# Designing a minibinder against a YfiR family protein

The surface this binder covers on its target, a YfiR family protein from Novosphingobium, combines an exposed strand edge with a neighbouring helical face. Hydrophobic side chains line that face, and arginines and lysine border it. The 70-residue minibinder lays its first strand along the target's strand and its helix across the face.

Target sequence: MRKPLLLHVLGSVLFAAGPVRAAPVDPNALKAAITLNLIRYIEIPDERGDGTIRLCVRRDLSAASQMARLNGRRLEKRTIAYRSIDDGAATGCDVVMLGEAGRSEVQRYRQQGRVIIGEGAGMLDTGATIGLLRTGNQIRFEINLKAAREAGVTISSKILRLAARVQQ

Starting binder: MELLFILEFEHEEKGVWKAYVYKDPENGEYEITIVDEDGETRVTKRVDSAEYTQYEVGEIAFNLALELLE

Modelled complex:
Amino acid sequence: MRKPLLLHVLGSVLFAAGPVRAAPVDPNALKAAITLNLIRYIEIPDERGDGTIRLCVRRDLSAASQMARLNGRRLEKRTIAYRSIDDGAATGCDVVMLGEAGRSEVQRYRQQGRVIIGEGAGMLDTGATIGLLRTGNQIRFEINLKAAREAGVTISSKILRLAARVQQ
Amino acid sequence: MELLFILEFEHEEKGVWKAYVYKDPENGEYEITIVDEDGETRVTKRVDSAEYTQYEVGEIAFNLALELLE
């Protein structure tokens, strides 16, 4: 003999507003994280004596808002000082972050800024100090050691040994 | 587990190593897996997603790999 079936009302709809999905990491947030860690291992002379590392980011860079979040981050005895810049205005910068800047822009910023970080294949050939290479969710970096020496900065052997390429 | 990103390191002596960063939606943790050139897992670390942002987990992953590869 089968028991009579009880009719149950499903009342759990209120908390099933749909699955909460973790969004993929914002590529710009990943770039900001990598940039901070690379700067941590670059010795930049404190010529101003104010204990800052001035991180200058082109206003039109897609990563600019995420890079701005690095403002005030402590790096041992130095502090990141974020600055938004316009085309050609990098005087007093310790680090200049460029997106897909061309060769002529890299040389201009090299003359005004100390460390140039750019994104894309072949960035080191333009004279940038550091190249970020992204393929999907994967990021690696390359270092132009000649450009670093010309900028008067010292790059820790720890990150030199981890670069996908070191251009002498 | 949801893969968030991969950091790739290329060491002259130890080859290509990768730090995989995952989000575990069931228990609120991030998982960092450091994988050597041969595809072997060398380190696995979990951190509480209530205490760390994805940004901070990226910093942790970078530094774990650096410690293993220095």
């Amino acid at each position: 003999m089968r028991k009579p079936l009880l009719l149950h009302v499903l009342g759990s709809v209120l908390f099933a507003a749909g699955p909460v999905r973790a969004a993929p990491v914002d590529p710009n947030a990943l770039k900001a994280a990598i940039t901070l860690n690379l700067i941590r291992y670059i010795e930049i002379p404190d010529e101003r004596g104010d204990g800052t590392i001035r991180l200058c980011v082109r206003r039109d860079l897609s990563a600019a808002s995420q890079m701005a979040r690095l403002n005030g981050r402590r790096l041992e005895k130095r502090t990141i000082a974020y600055r938004s810049i316009d085309d050609g205005a990098a005087t007093g910068c310790d680090v200049v972050m460029l997106g897909e800047a061309g060769r002529s822009e890299v040389q201009r910023y090299r003359q005004q800024g100390r460390v140039i970080i750019g994104e894309g294949a072949g960035m080191l050939d333009t004279g940038a100090t550091i190249g970020l290479l992204r393929t999907g969710n994967q990021i690696r970096f390359e270092i132009n050691l000649k450009a670093a020496r010309e900028a008067g900065v010292t790059i820790s052997s720890k990150i030199l040994r981890l670069a996908a390429r070191v251009q002498q | 587990m949801e893969l968030l990103f991969i950091l790739e390191f290329e060491h002259e002596e130890k080859g290509v190593w990768k730090a995989y960063v995952y989000k575990d939606p069931e228990n609120g943790e991030y998982e960092i897996t450091i994988v050597d050139e041969d595809g072997e897992t060398r380190v696995t670390k979990r951190v509480d997603s209530a205490e760390y942002t994805q940004y901070e987990v990226g910093e942790i992953a970078f530094n774990l790999a650096l410690e293993l590869l220095e």

All structures and binding effects described here are computed, not measured. Each mutant is made from the running best and compared with it.

## 1. E59Q

E59, in the binder's helix, forms a salt bridge with the target's R73. Changing it to glutamine is predicted to impair binding, and the complex can no longer be modelled reliably. Glutamine keeps the size but drops the charge, which suggests that the attraction to R73 matters.

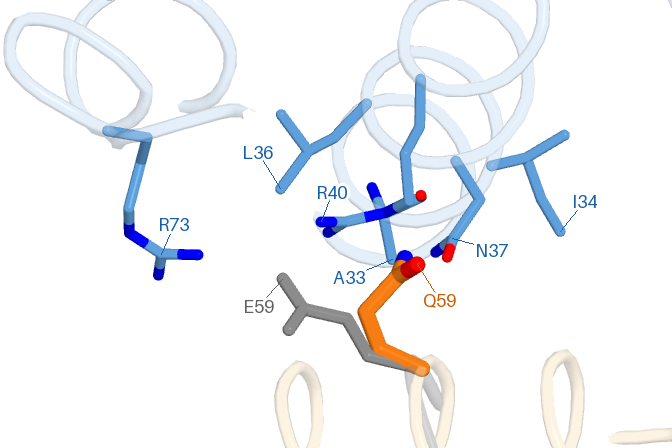
E59Q overlaid on the earlier pose near target R40 and R73, with the old side chain gray, the new one orange and target residues blue. In every panel, a dashed line is a polar contact in that particular model; the text follows the consensus of the predictions, so the two can differ.

## 2. L4M and F62L

The binder's L4 touches target V25 and makes a backbone hydrogen bond to N137, while its F62 rests against target N37, Y41, F141 and I159. The double mutant is a poorer predicted binder, with no dependable pose. Leucine may underfill the ring's space, but either change could be responsible.

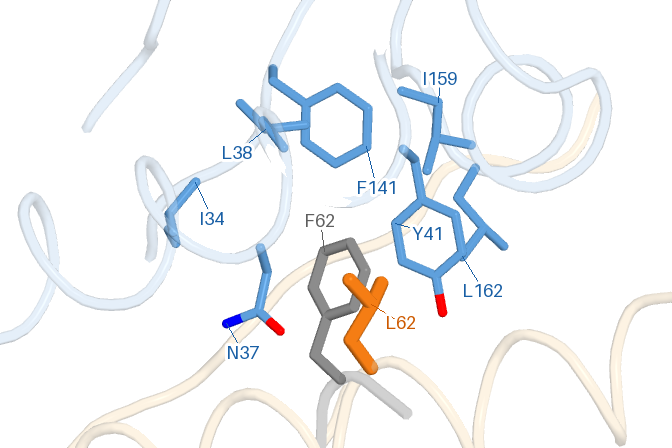
F62L among target N37, Y41, F141 and I159.

## 3. E59N

This mutant replaces the glutamate paired with target R73 by asparagine. It is expected to be a weaker binder, and its placement is uncertain. As with glutamine, the missing charge is a likely cause, here compounded by a shorter reach.

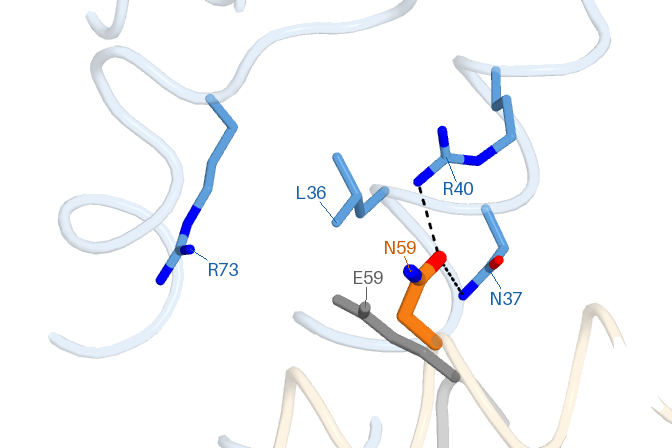
E59N beside target L36, N37, R40 and R73.

## 4. Q54Y

Q54, in the binder's helix, lies against target V25. Tyrosine here is predicted to be neutral and is not kept. The ring contacts target A29 instead, and binder Y55 gains contacts with target Q66 and R69. Binder L7 loses target I34, and the E59 salt bridge disappears, so gains and losses may cancel.

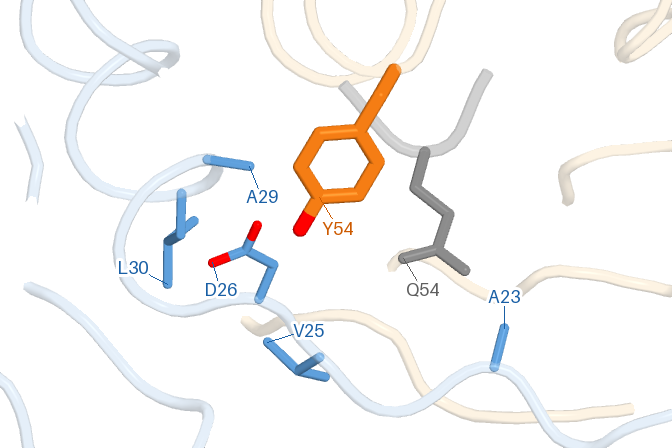
Q54Y near target V25, D26 and A29.

## 5. Y55Q

The binder's Y55 spreads over target A32, A33, L36, L70 and R73. Glutamine in its place is predicted to improve binding, and this mutant becomes the running best.

Q55 covers a smaller patch, target A29, A32 and A33, and binder E59 now rests on A33. The slimmer side chain may let the helix settle better. That comes despite losses: binder F62 stops packing on target Y41, and the hydrogen bonds from binder N63 to Y41 and from binder H11 to target R161 go.

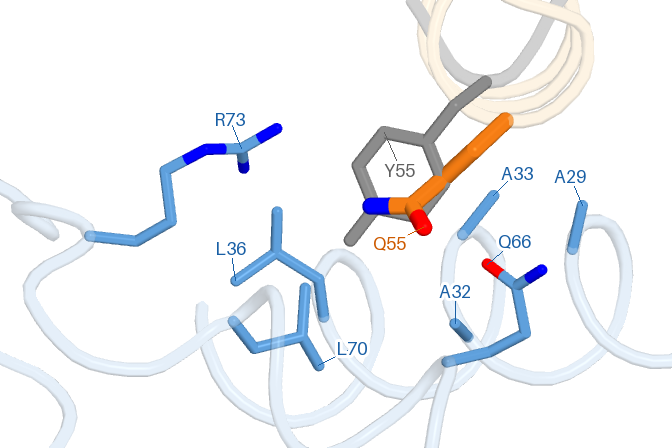
Y55Q with target A29, A32, A33, L36 and R73.

## 6. E59I

Binder E59 now touches target A33 and L36 as well as pairing with R73. Isoleucine is predicted to be strongly deleterious, and no convincing pose emerges. A branched hydrocarbon might suit the alanine and leucine, but it offers the arginine no countercharge.

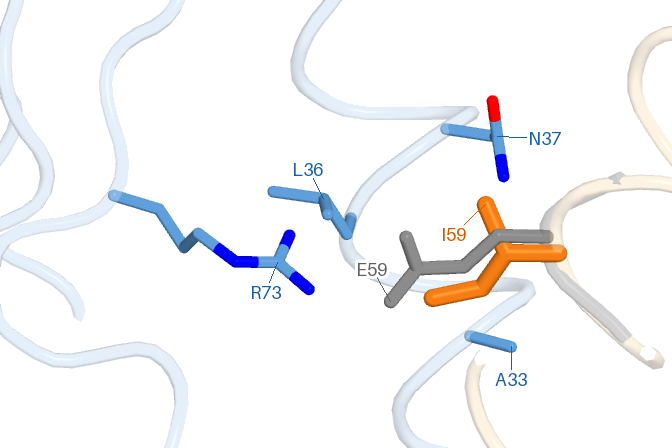
E59I overlaid on the earlier pose beside target A33, L36 and R73.

## 7. F62H

The ring of binder F62 sits against target N37, F141 and I159. Histidine is predicted to weaken binding, leaving the binding mode unresolved. Its smaller, more polar ring is probably a poor match for this largely hydrophobic pocket.

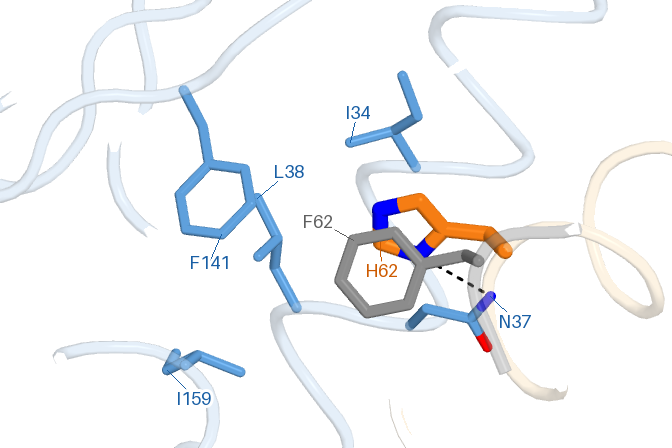
F62H among target I34, N37, L38, F141 and I159.

## 8. L3F

L3, in the binder's first strand, only grazes target N137. The phenylalanine mutant is a poorer predicted binder and cannot be placed with confidence. So slight an original contact does not explain the loss.

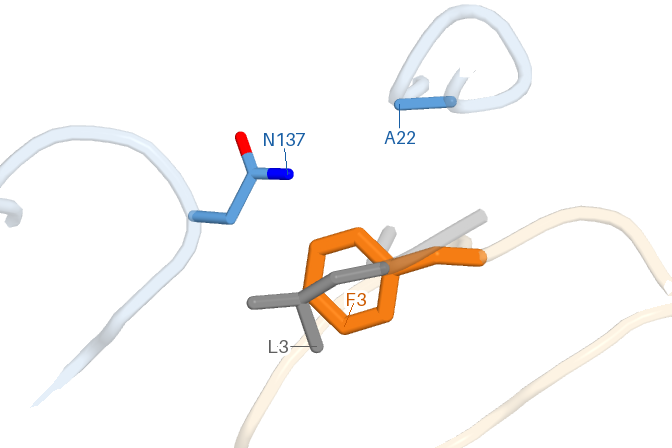
L3F near target A22 and N137.

## 9. N63E

N63, in the binder's helix, makes only glancing contact with target N37 and Y41. Glutamate is predicted to be beneficial and joins the running best.

E63 hydrogen-bonds to both residues, leans on Y41 and forms a salt bridge with target R40. Next door, binder F62 picks up target L38. The extra length and negative charge appear to let this position engage polar groups that asparagine hardly reached.

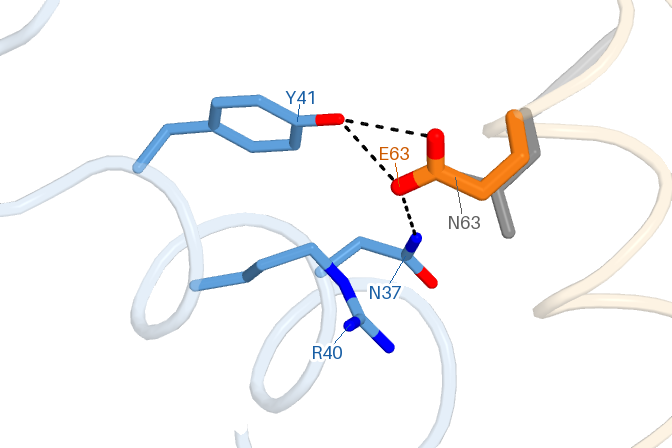
N63E with target N37, R40 and Y41.

## 10. E2Q and E70D

At opposite ends of the binder, E2 touches target A22 and E70 forms a salt bridge with target K158. The double mutant is expected to be a stronger binder, and both changes are carried forward.

Q2 extends to target A23 and hydrogen-bonds to its backbone, while D70 keeps the salt bridge. The new hydrogen bond is a plausible source of the gain, but neither change is tested alone.

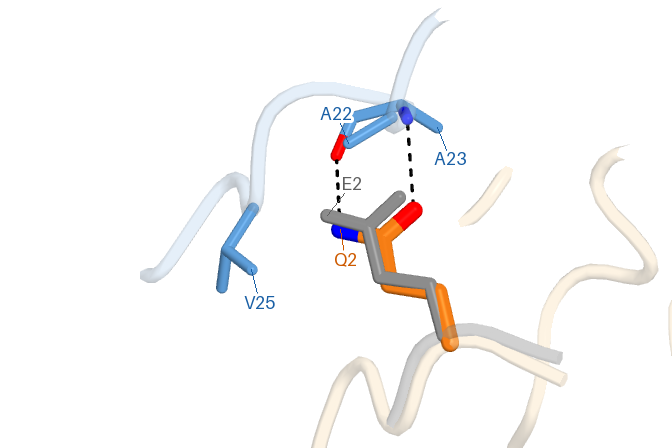
E2Q beside target A22, A23 and V25.

## 11. E63M and L66V

Binder E63 bonds with target N37, R40 and Y41, and binder L66 lies against target Y41, K158 and L162. Together, these changes are predicted to be neutral and are left behind.

M63 merely rests on R40, V66 loses L162, and binder F62 loses target L38. Meanwhile, binder H11 reaches L162 and binder E12 gains a backbone hydrogen bond with target R161, which may compensate.

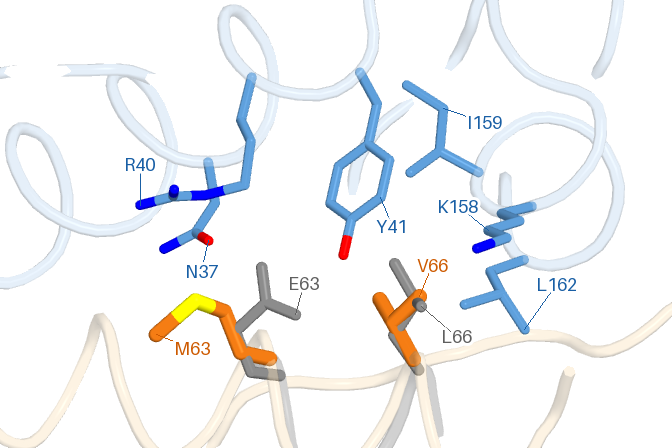
E63M and L66V with target R40, Y41, K158 and L162.

## 12. I6M

Binder I6 pairs its backbone with target N137 and I139 and touches Q138. Methionine is predicted to impair binding severely. It keeps all those contacts, and only the packing of binder E8 on Q138 is lost, which hardly explains so large an effect. Isoleucine's β-branched side chain may help hold the strand in shape.

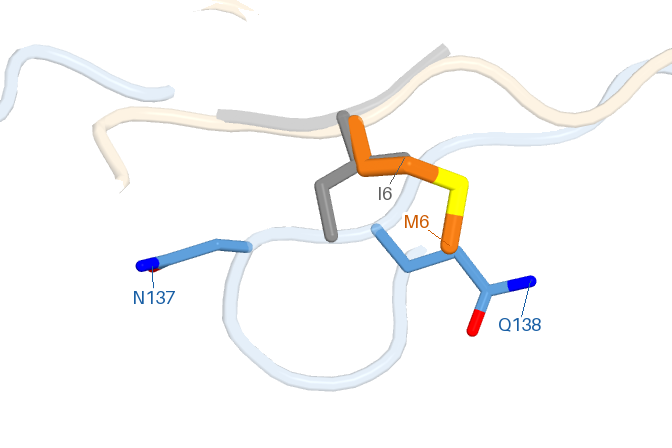
I6M alongside target N137 and Q138.

## 13. L4N and L7V

In the same strand, L4 makes a backbone hydrogen bond to target N137 and L7 touches target L30. This mutant is expected to be a much weaker binder.

N4 contacts target V25 in place of the N137 bond, V7 shifts to target I34, and binder Q2 loses its hold on target A23. The start of the strand may be less well anchored, though the two changes cannot be separated.

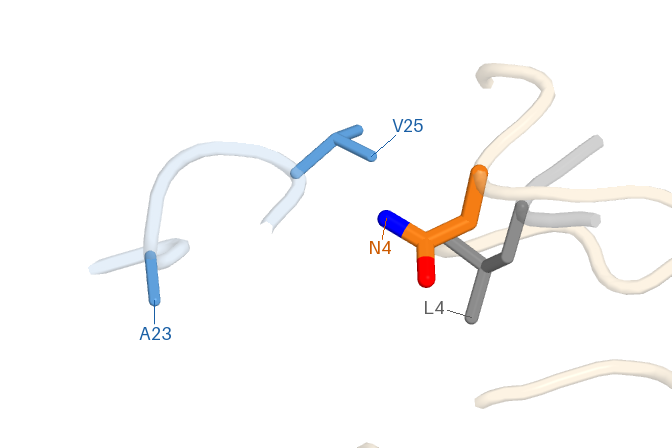
L4N near target A23 and V25.

## 14. E10H

E10, at the end of the binder's first strand, pairs its backbone with target L162 and rests on A164. The histidine mutant is a better predicted binder and becomes the running best. H10 makes the same contacts, so they do not account for the gain.

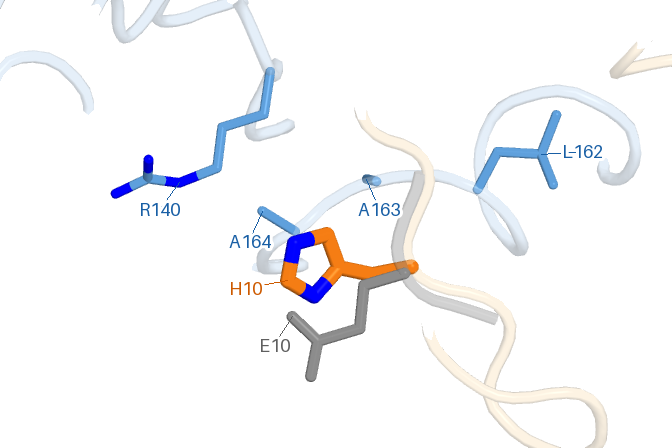
E10H with target R140, L162, A163 and A164.

## 15. K23F

K23, in the binder's second strand, touches target A23. Phenylalanine is predicted to be neutral, so lysine stays. The ring meets the same alanine and nothing new, suggesting that this peripheral contact is indifferent to charge.

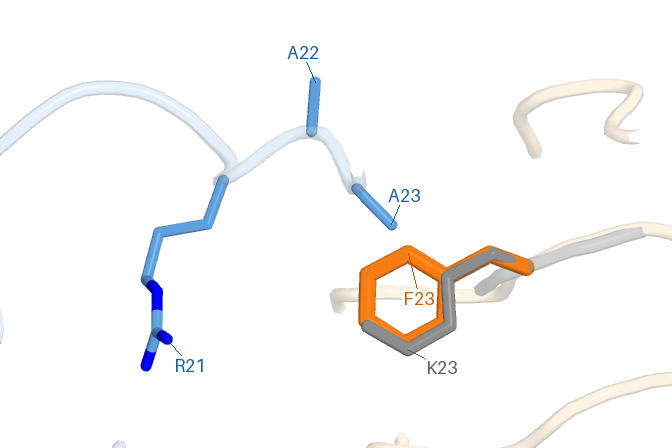
K23F near target R21, A22 and A23, with the old binder overlaid on the new pose.

## 16. L7I

Binder L7 lies against target L30. Isoleucine leaves predicted binding about the same and is not adopted. It reaches target I34 and I139 as well as L30, so a wider spread of contacts need not bring a gain.

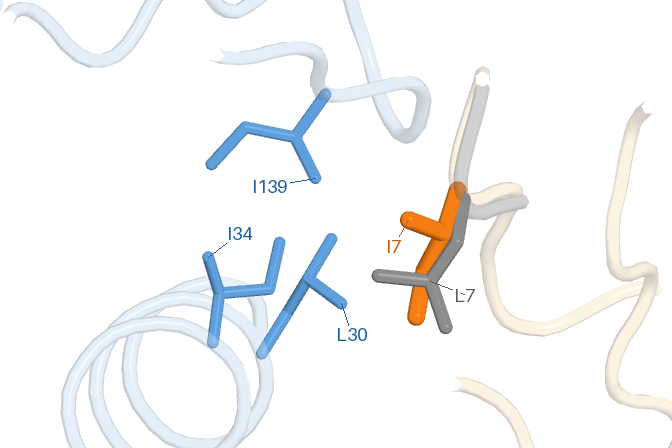
L7I among target L30, I34 and I139.

## 17. F9I

F9, in the binder's first strand, contacts target F141 and L162. Isoleucine is predicted to weaken binding. It keeps L162 but loses F141, and binder L7 moves from target L30 to I34. Loss of the contact between aromatic rings is the likely cost.

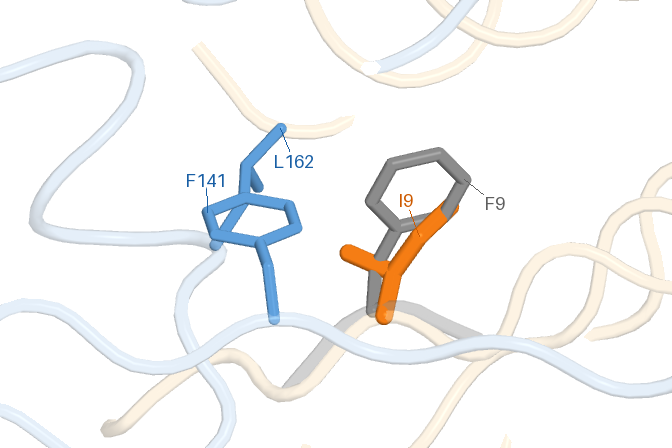
F9I beside target F141 and L162.

## What this target wants from a binder

The best design overall comes from mutant 14 and carries E2Q, E10H, Y55Q, N63E and E70D. It is a far better predicted binder than the starting design, with a confidently modelled interface.

Final binder: MQLLFILEFHHEEKGVWKAYVYKDPENGEYEITIVDEDGETRVTKRVDSAEYTQQEVGEIAFELALELLD

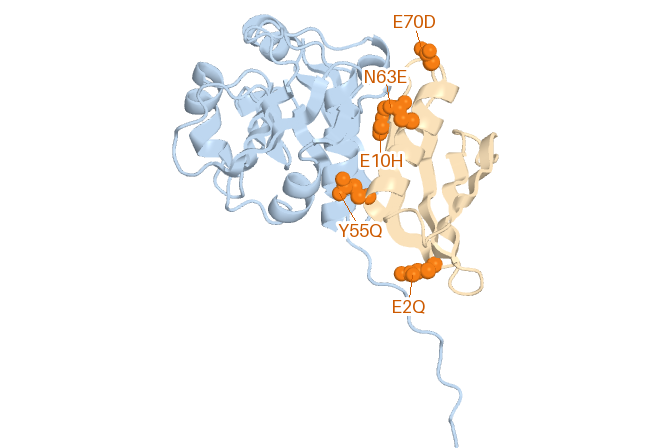
The final complex, with the target pale blue, the binder pale orange and the side chains that differ from the start as orange spheres.

The predictions favor a binder strand paired with target N137 to I139 and continuing to L162. Along it, they prefer isoleucine to methionine at position 6 and histidine to glutamate at 10, and they accept leucine or isoleucine at 7. Phenylalanines at binder positions 9 and 62 meet the hydrophobic patch around target F141, where the smaller replacements tried fare worse.

In the binder's helix, the predictions favor glutamine over tyrosine at 55, against the target's alanines, and acidic residues facing its basic border. E59 pairs with target R73, and every uncharged replacement tried lowers predicted binding. E63 pairs with target R40, although methionine is tolerated there alongside L66V. At the binder's ends, Q2 and D70 are favored as a pair, with D70 meeting target K158.

The changes to avoid, on these predictions, are removing the charge at 59, giving up either phenylalanine, I6M, L3F, and L4N combined with L7V. Aromatic rings at binder positions 23 and 54 bring no predicted benefit.